# Side-chain recognition in a minibinder for phosphoribosylglycinamide formyltransferase

The target was phosphoribosylglycinamide formyltransferase from Vagococcus.

Target sequence: MRVAIFASGSGSNFQALVESFKQEEIPGKLVCLFCDQEEAYVIKRAEKENVPYFVLPKKKTQTKADYEKQIIHLLETARVDLICLAGYMKILGKELLEAYPNRIINLHPSLLPKFPGAHSIEEFYNSSEKETGITIHLVDKGVDTGPIIFQKKISRQEQDSLEDLTGKIHELEHRYYPKIIAEFIRENVAE

Starting binder: NLPLYLMRRYPGALKEYVAELEKNPFVPESTIEEIRKKYGMSDEDSPDLVVLAFAKYVNKKRKEK

Predicted structure:
């Protein structure tokens, strides 16, 4: 499988995935990074790691459909088979979902269906809940509602700051996302 | 390192892919195959060189705007 990673920000999960691909822990090939932000730090990571990358900000005058058609052209030219979202901040629309059915994986920093959306770690931190974790799932039409592939739980410690909790979540993400992508690829290459 | 390997081995093919992208960003598969054969590229290396050329083209167009 030929894999593209989508990211909008610092790219710590992109970095973990690149390292796993280079160590041959993930079957298939990392062919590119897609980034929607001109100034995202993940671009510097891709340059350092010699990963081809595309930077394509969405213009305010574009519809989501037209923007996604541009993205699909990039991915088809690169012969991408699998999309792994890794801190990508835009909600995927119909064009991408229809072009890559069951081939878009997302990593979410909660135990879905609990705390969906962009502020899940902070919302958990401010709640009375004792446990959170990560969810890896296929992307469908809903926000964070696609089929669950994997979940890993952690418990809150009373002394944890938001920063401490965020760090624990990131450690879980860096550990498991490469493993689960590798397992997904193995199961789908055999077919 | 894959980008450096491809750039060193196939600099002419890289230039031709970029030139075709300047003409039409939807380069036909037949044109990609013609360039692959002209430079004796493997089926494995040609798709990766196309990605590199396309990334260069897209990033160049972004900077021009």
């Amino acid at each position: 499988m030929r894999v593209a990673i989508f990211a909008s920000g610092s790219g710590s999960n992109f970095q973990a995935l690149v390292e796993s691909f280079k160590q041959e822990e993930i079957p298939g090939k990392l062919v590119c990074l897609f980034c929607d932000q001109e100034e995202a730090y993940v671009i510097k990571r891709a340059e350092k790691e010699n990963v081809p990358y595309f930077v394509l900000p969405k213009k305010k005058t574009q519809t989501k459909a037209d923007y996604e058609k541009q993205i699909i052209h990039l991915l088809e030219t690169a012969r991408v088979d699998l999309i792994c979202l890794a801190g990508y901040m835009k909600i995927l629309g119909k064009e991408l979902l229809e072009a890559y059915p069951n081939r878009i994986i997302n990593l979410h920093p909660s135990l879905l269906p609990k705390f969906p959306g962009a502020h899940s770690i902070e919302e958990f931190y401010n709640s009375s809940e004792k446990e959170t974790g990560i969810t890896i799932h296929l992307v469908d039409k809903g926000v964070d509602t696609g089929p669950i592939i994997f979940q890993k739980k952690i418990s809150r410690q009373e002394q944890d700051s938001l920063e401490d909790l965020t760090g624990k979540i990131h450690e879980l993400e860096h550990r498991y996302y490469p493993k689960i992508i590798a397992e997904f690829i193995r199961e789908n290459v055999a077919e | 390192n894959l980008p450096l390997y491809l750039m060193r081995r196939y600099p002419g093919a890289l230039k031709e892919y970029v030139a075709e992208l300047e003409k039409n960003p939807f380069v036909p598969e037949s044109t990609i195959e013609e360039i692959r054969k002209k430079y004796g590229m493997s089926d494995e290396d040609s798709p990766d060189l196309v990605v590199l050329a396309f990334a260069k083209y897209v990033n160049k167009k972004r900077k021009e705007k």

None of these binders was made or assayed, and all structures and effects on binding are computed predictions.

## Trial 1: P25T+A55M

The double mutation P25T+A55M ranked worse than the starting design, which remained the reference. In the reference, the backbone of binder loop residue Pro25 was hydrogen-bonded to target His73, and Ala55, in the binder's fourth helix, lay against target Phe54. The variant could not be placed reliably on the target. Threonine may have loosened the loop, or methionine may have crowded a close fit, but the effects could not be separated.

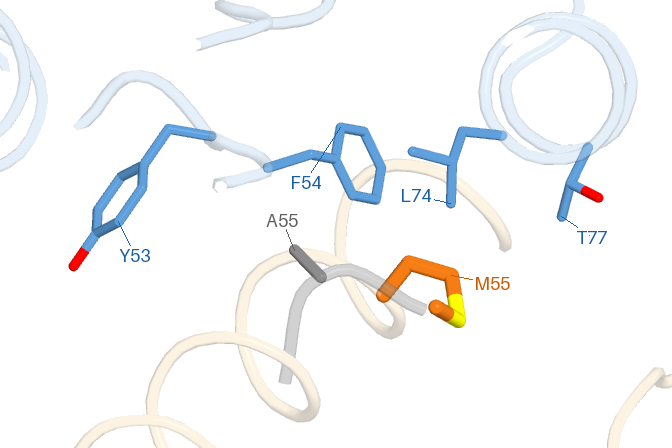
A55M, overlaid on the reference pose near target Tyr53, Phe54, Leu74 and Thr77, with the old side chain gray, the new one orange and target residues blue. Throughout, dashed lines are the polar contacts of just the one model drawn; some don't hold up in repeat predictions, and the text doesn't count them.

## Trial 2: P47T

P47T greatly increased predicted affinity, and the variant became the reference. Pro47, early in the binder's fourth helix, had rested against target Arg79. Threonine kept that contact and added a hydrogen bond to the arginine, something a proline side chain cannot offer. Elsewhere, binder Glu44 gained a salt bridge with target Lys29, and binder Asn59 a hydrogen bond to the backbone of target Val55. The benefit may therefore have reflected better seating of the whole helix as well as the local bond.

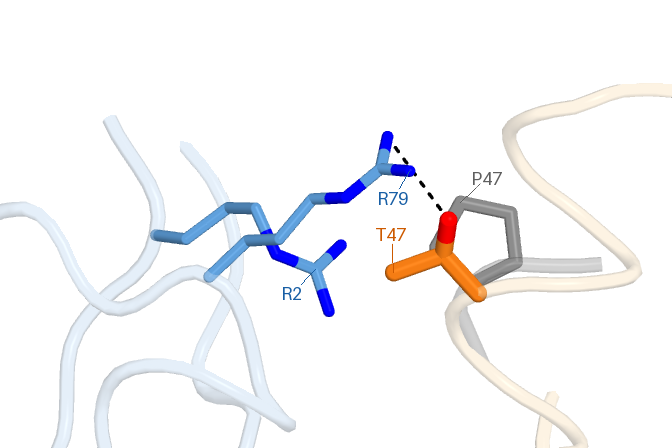
P47T beside target Arg2 and Arg79.

## Trial 3: N1S

N1S left predicted affinity essentially unchanged and was not retained. The binder's terminal Asn1 had only grazed target Lys22, Glu49 and Asn50, and the shorter serine made no persistent contact, so there was apparently little to lose. At the other terminus, binder Lys65 no longer lay close to the similarly charged target Lys59.

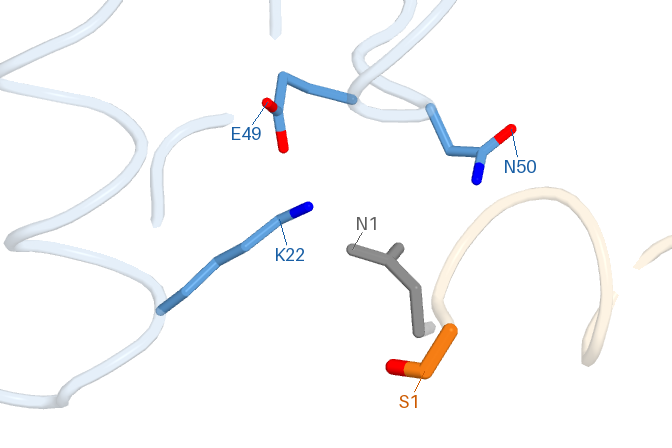
N1S with target Lys22, Glu49 and Asn50.

## Trial 4: T47W+N59M

With T47W+N59M the design ranked far worse, and the reference stood. Binder Thr47 had been hydrogen-bonded to target Arg79, while binder Asn59 had bonded to the backbone of target Tyr53 and Val55. Both small polar residues gave way to larger, mostly nonpolar ones, and no dependable binding geometry emerged. Lost hydrogen bonds and crowding were plausible causes, although this trial could not apportion the damage between the mutations.

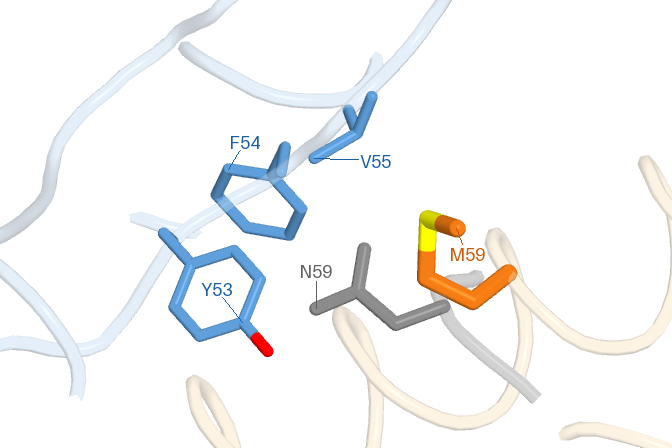
N59M alongside target Tyr53, Phe54 and Val55.

## Trial 5: N1H

The N1H variant ranked about level with the reference and was set aside. Histidine found no lasting partner where binder Asn1 had brushed target Lys22, Glu49 and Asn50. An imidazole ring thus served no better than a small hydroxyl, suggesting that this terminus contributed little to recognition.

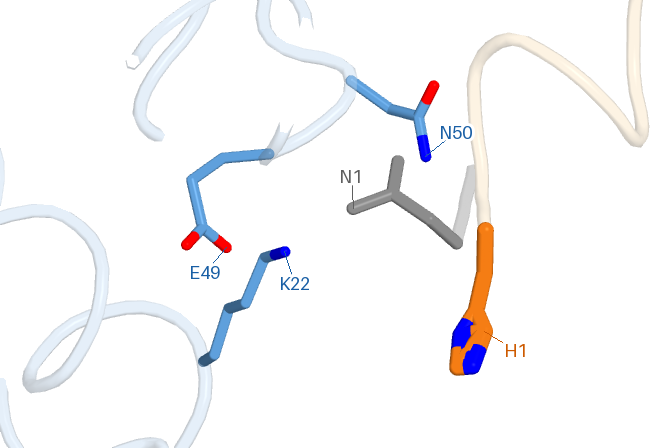
N1H near target Lys22, Glu49 and Asn50.

## Trial 6: V51T

Predicted affinity increased with V51T, which was carried forward. In the binder's fourth helix, Val51 had touched target Pro52 and Ala78, whereas threonine kept only the Ala78 contact. The packing alone did not explain the gain. Threonine is close to valine in size but exchanges a methyl group for a hydroxyl, which may have better suited a site bordered by the charged target Arg2.

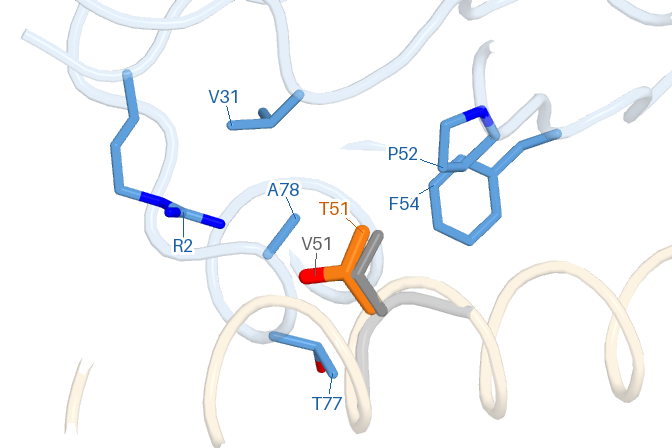
V51T among target Arg2, Val31, Pro52, Phe54, Thr77 and Ala78.

## Trial 7: L4I

L4I made no appreciable difference to the ranking, so leucine stayed. Leu4, in the binder's first helix, had been in marginal contact with target Asn50, and isoleucine settled more fully against it. A nonpolar side chain probably gained little from closer contact with a polar loop residue.

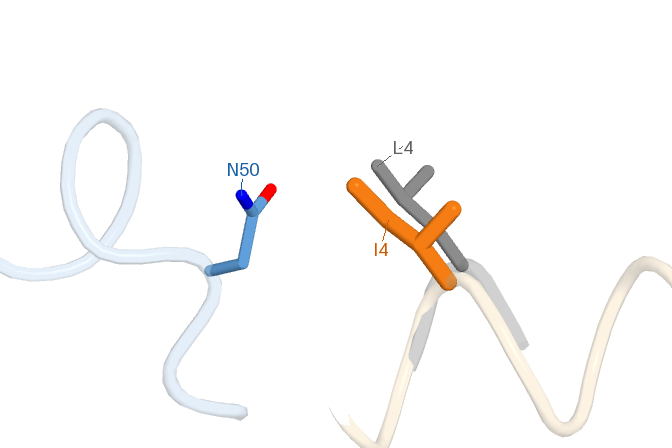
L4I next to target Asn50.

## Trial 8: L21F

The L21F variant ranked better and replaced the reference. Leu21, in the binder's second helix, had made no consistent contact with the target, but phenylalanine reached target Thr77. Because binder Phe54 already lay against that threonine, the new ring probably extended an existing patch of packing over the target helix.

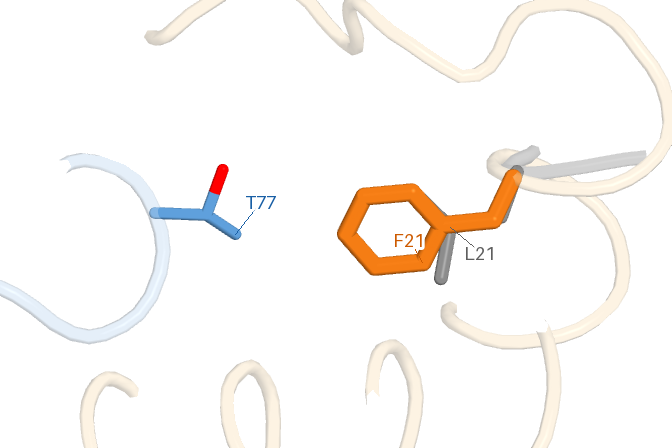
L21F with target Thr77.

## Trial 9: L52I+K65Q

Together, L52I+K65Q increased predicted affinity, and both entered the reference. Binder position 52, in the fourth helix, only skimmed target Pro52 with either side chain. The binder's terminal Lys65 had placed a positive charge near target Lys59, whereas neutral glutamine had no regular partner. Binder Arg62 also gained a hydrogen bond to the backbone of target Val55. Relief of repulsion was a reasonable explanation, but neither mutation was tested alone, and the lysines had separated in trial 3 without evident benefit.

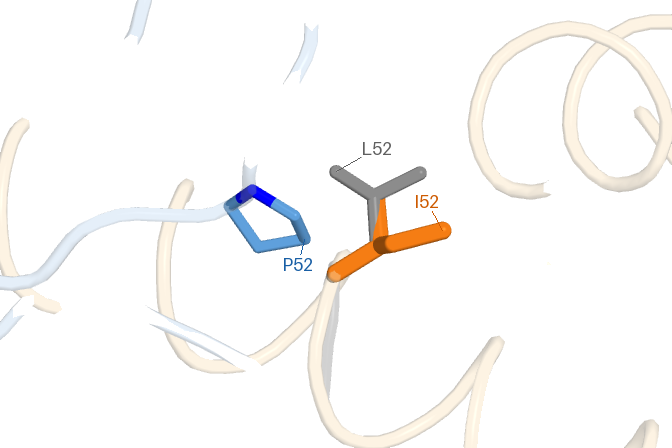
L52I beside target Pro52.

## Trial 10: A55V+Q65K

A55V+Q65K decreased predicted affinity, and neither mutation was kept. Binder Ala55 had contacted target Phe54, and valine also reached target Pro52 and Tyr53. Binder Val58 gained contact with target Leu74, but binder Leu4 left target Asn50. Binder Asn59 lost its packing against target Tyr53 and its hydrogen bond to the backbone of target Val55.

The branched valine may have wedged the helix away from the target strand, trading polar bonding for extra packing. However, binder Lys65 again lay near target Lys59, so renewed repulsion could also have contributed.

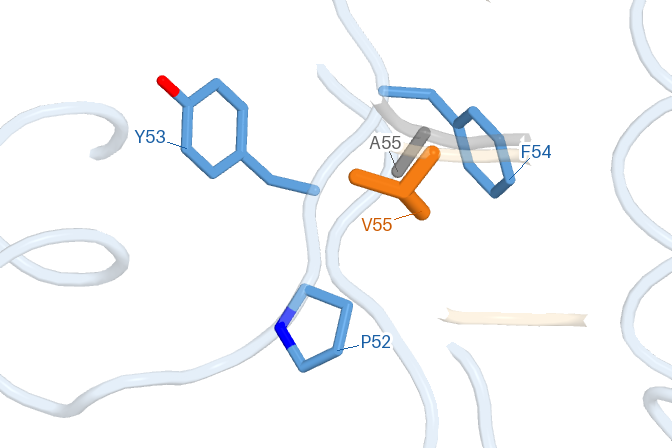
A55V facing target Pro52, Tyr53 and Phe54.

## Trial 11: L2R

The ranking held roughly steady with L2R, which was not adopted. Leu2, in the binder's first helix, had leaned on target Lys29, and arginine replaced that contact with a nearby positive charge. The expected repulsion carried no clear penalty, perhaps because long, flexible side chains at the edge of an interface can turn their charges toward water.

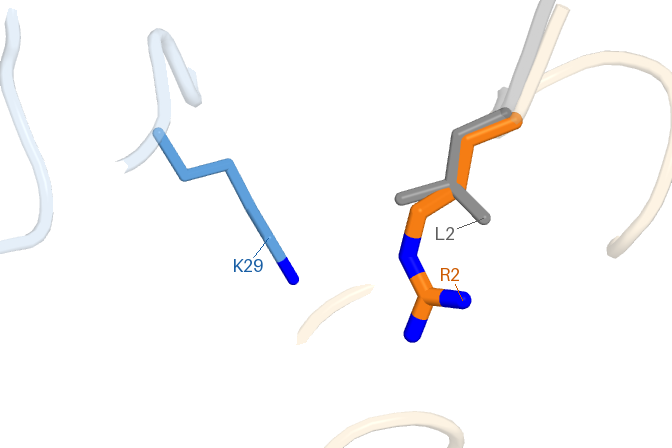
L2R near target Lys29.

## Trial 12: F26L+R62V

Predicted affinity was about the same after F26L+R62V, and the reference was retained. At binder loop position 26, leucine preserved phenylalanine's contact with target His73. Arg62, late in the binder's fourth helix, had lain against target Glu38, Val55 and Pro57, forming a salt bridge with Glu38 and a hydrogen bond to the Val55 backbone. Valine gave up these polar bonds and touched target Glu38, Leu56 and Pro57.

Meanwhile, binder Val58 met target Leu74, and binder Gln65 hydrogen-bonded to target Lys59. Either the other changes compensated, or the arginine's bonds had been worth little, as is common for interactions exposed to water.

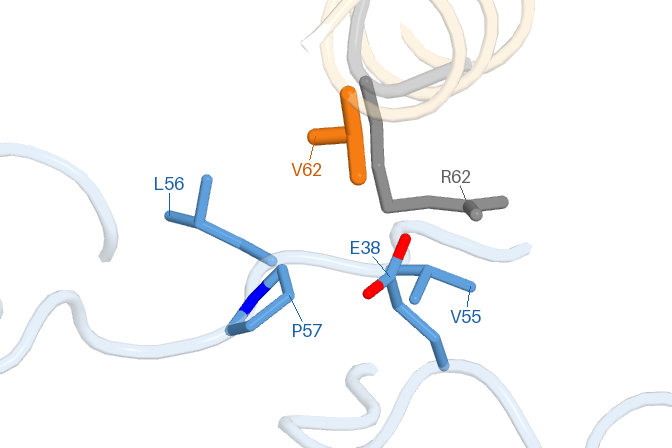
R62V with target Glu38, Val55, Leu56 and Pro57.

## Trial 13: N1S

N1S, now made in the updated reference, again left the ranking much as it was and was dropped. Binder Asn1 had made glancing contact with target Lys22, Glu49 and Asn50, while serine brushed only Asn50. The position appeared just as indifferent in this background.

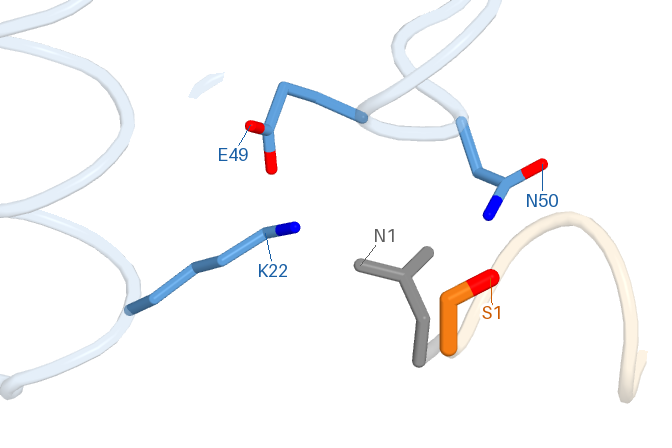
N1S in the later reference, near target Lys22, Glu49 and Asn50.

## Trial 14: N59M

On its own, N59M sharply decreased predicted affinity and was rejected. Binder Asn59 had packed against target Tyr53 and hydrogen-bonded to the backbone of target Tyr53 and Val55. Methionine spread across target Tyr53, Phe54 and Val55 without those bonds, and binder Pro3 lost contact with target Pro52.

An asparagine amide can both donate and accept hydrogen bonds, which suits the exposed backbone of a strand. Methionine probably covered those polar groups without satisfying them. This mutation alone could thus have produced a large loss in trial 4, leaving the effect of T47W unknown.

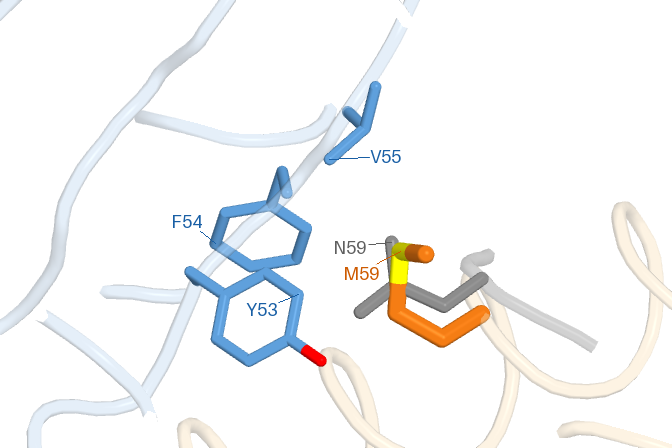
The single mutation N59M against target Tyr53, Phe54 and Val55.

## Trial 15: V18I

V18I ranked on a par with the reference and was not carried forward. Neither valine nor isoleucine at this position in the binder's second helix made sustained contact with the target. The additional carbon was apparently accommodated without consequence for the interface.

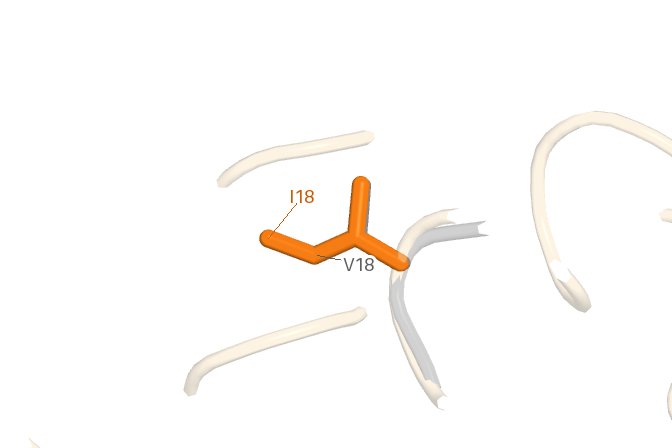
V18I, with no target residue near enough to be drawn.

## Trial 16: T51K

The T51K variant ranked far worse, so threonine remained. In the current reference, binder Thr51 was hydrogen-bonded to target Arg2 and nestled against target Ala78. The lysine variant yielded no trustworthy arrangement of the complex. A long, positively charged side chain probably fitted poorly in a site that had accepted compact valine and threonine, and it may also have been repelled by target Arg2 and Arg79.

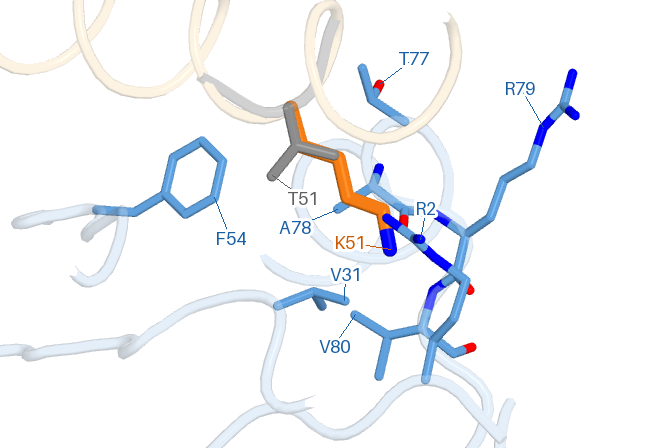
T51K, overlaid on the reference pose, among target residues including Arg2, Phe54, Ala78 and Arg79.

## Trial 17: V50F

Predicted affinity decreased with V50F, which was discarded. Val50, in the binder's fourth helix, had scarcely reached target Thr77, and phenylalanine did no more. The differences lay elsewhere: target His73 lost its hydrogen bond to the backbone of binder Pro25 and its contact with binder Phe54, while binder Asn59 lost its bond to the backbone of target Val55. Binder Val58 did gain contact with target Leu74. The bulky ring may have shifted the binder enough to disturb established interactions.

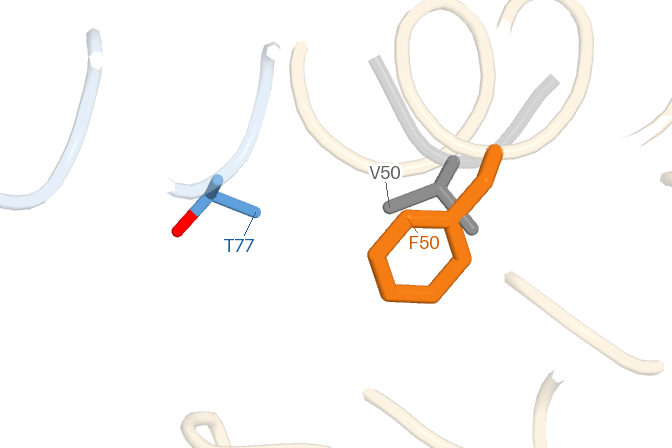
V50F beside target Thr77.

## The final design and the target's preferences

The best design was the reference established in trial 9, carrying L21F+P47T+V51T+L52I+K65Q. It ranked far better than the starting binder, and its interface was predicted with confidence.

Final binder: NLPLYLMRRYPGALKEYVAEFEKNPFVPESTIEEIRKKYGMSDEDSTDLVTIAFAKYVNKKRKEQ

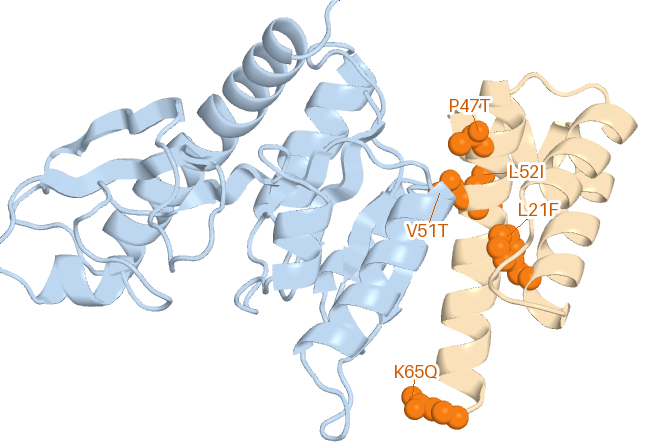
The final complex, with the target pale blue, the binder pale orange and side chains that differ from the start as orange spheres.

The predictions favored a binder whose fourth helix carried most of the interface, with compact polar side chains at key sites. Single mutations supported Thr47 beside target Arg79, Thr51 by target Arg2 and Ala78, and Asn59 along the backbone of target Tyr53 and Val55. Acidic binder residues complemented the target's basic patch, although they were never varied: Glu29 paired with target Arg79, Glu44 with target Lys29, and Asp48 with target Arg2 and Lys29.

Nonpolar packing centered on binder Phe54, also unvaried, which met target Phe54, His73, Leu74 and Thr77. An aromatic ring at binder position 21 was favored beside it, while binder Pro25 and Phe26 engaged target His73. A small residue at binder position 55 and a neutral one at 65 appeared preferable, on evidence from paired mutations only. Binder positions 1, 2, 4 and 18 tolerated the mutations tried, as did 26 and 62 together.

The predictions argued against a nonpolar replacement for binder Asn59, a long cationic side chain at position 51 and a bulky ring at position 50. Added packing was favored where it extended the interface and left the hydrogen bonds of the central residues intact.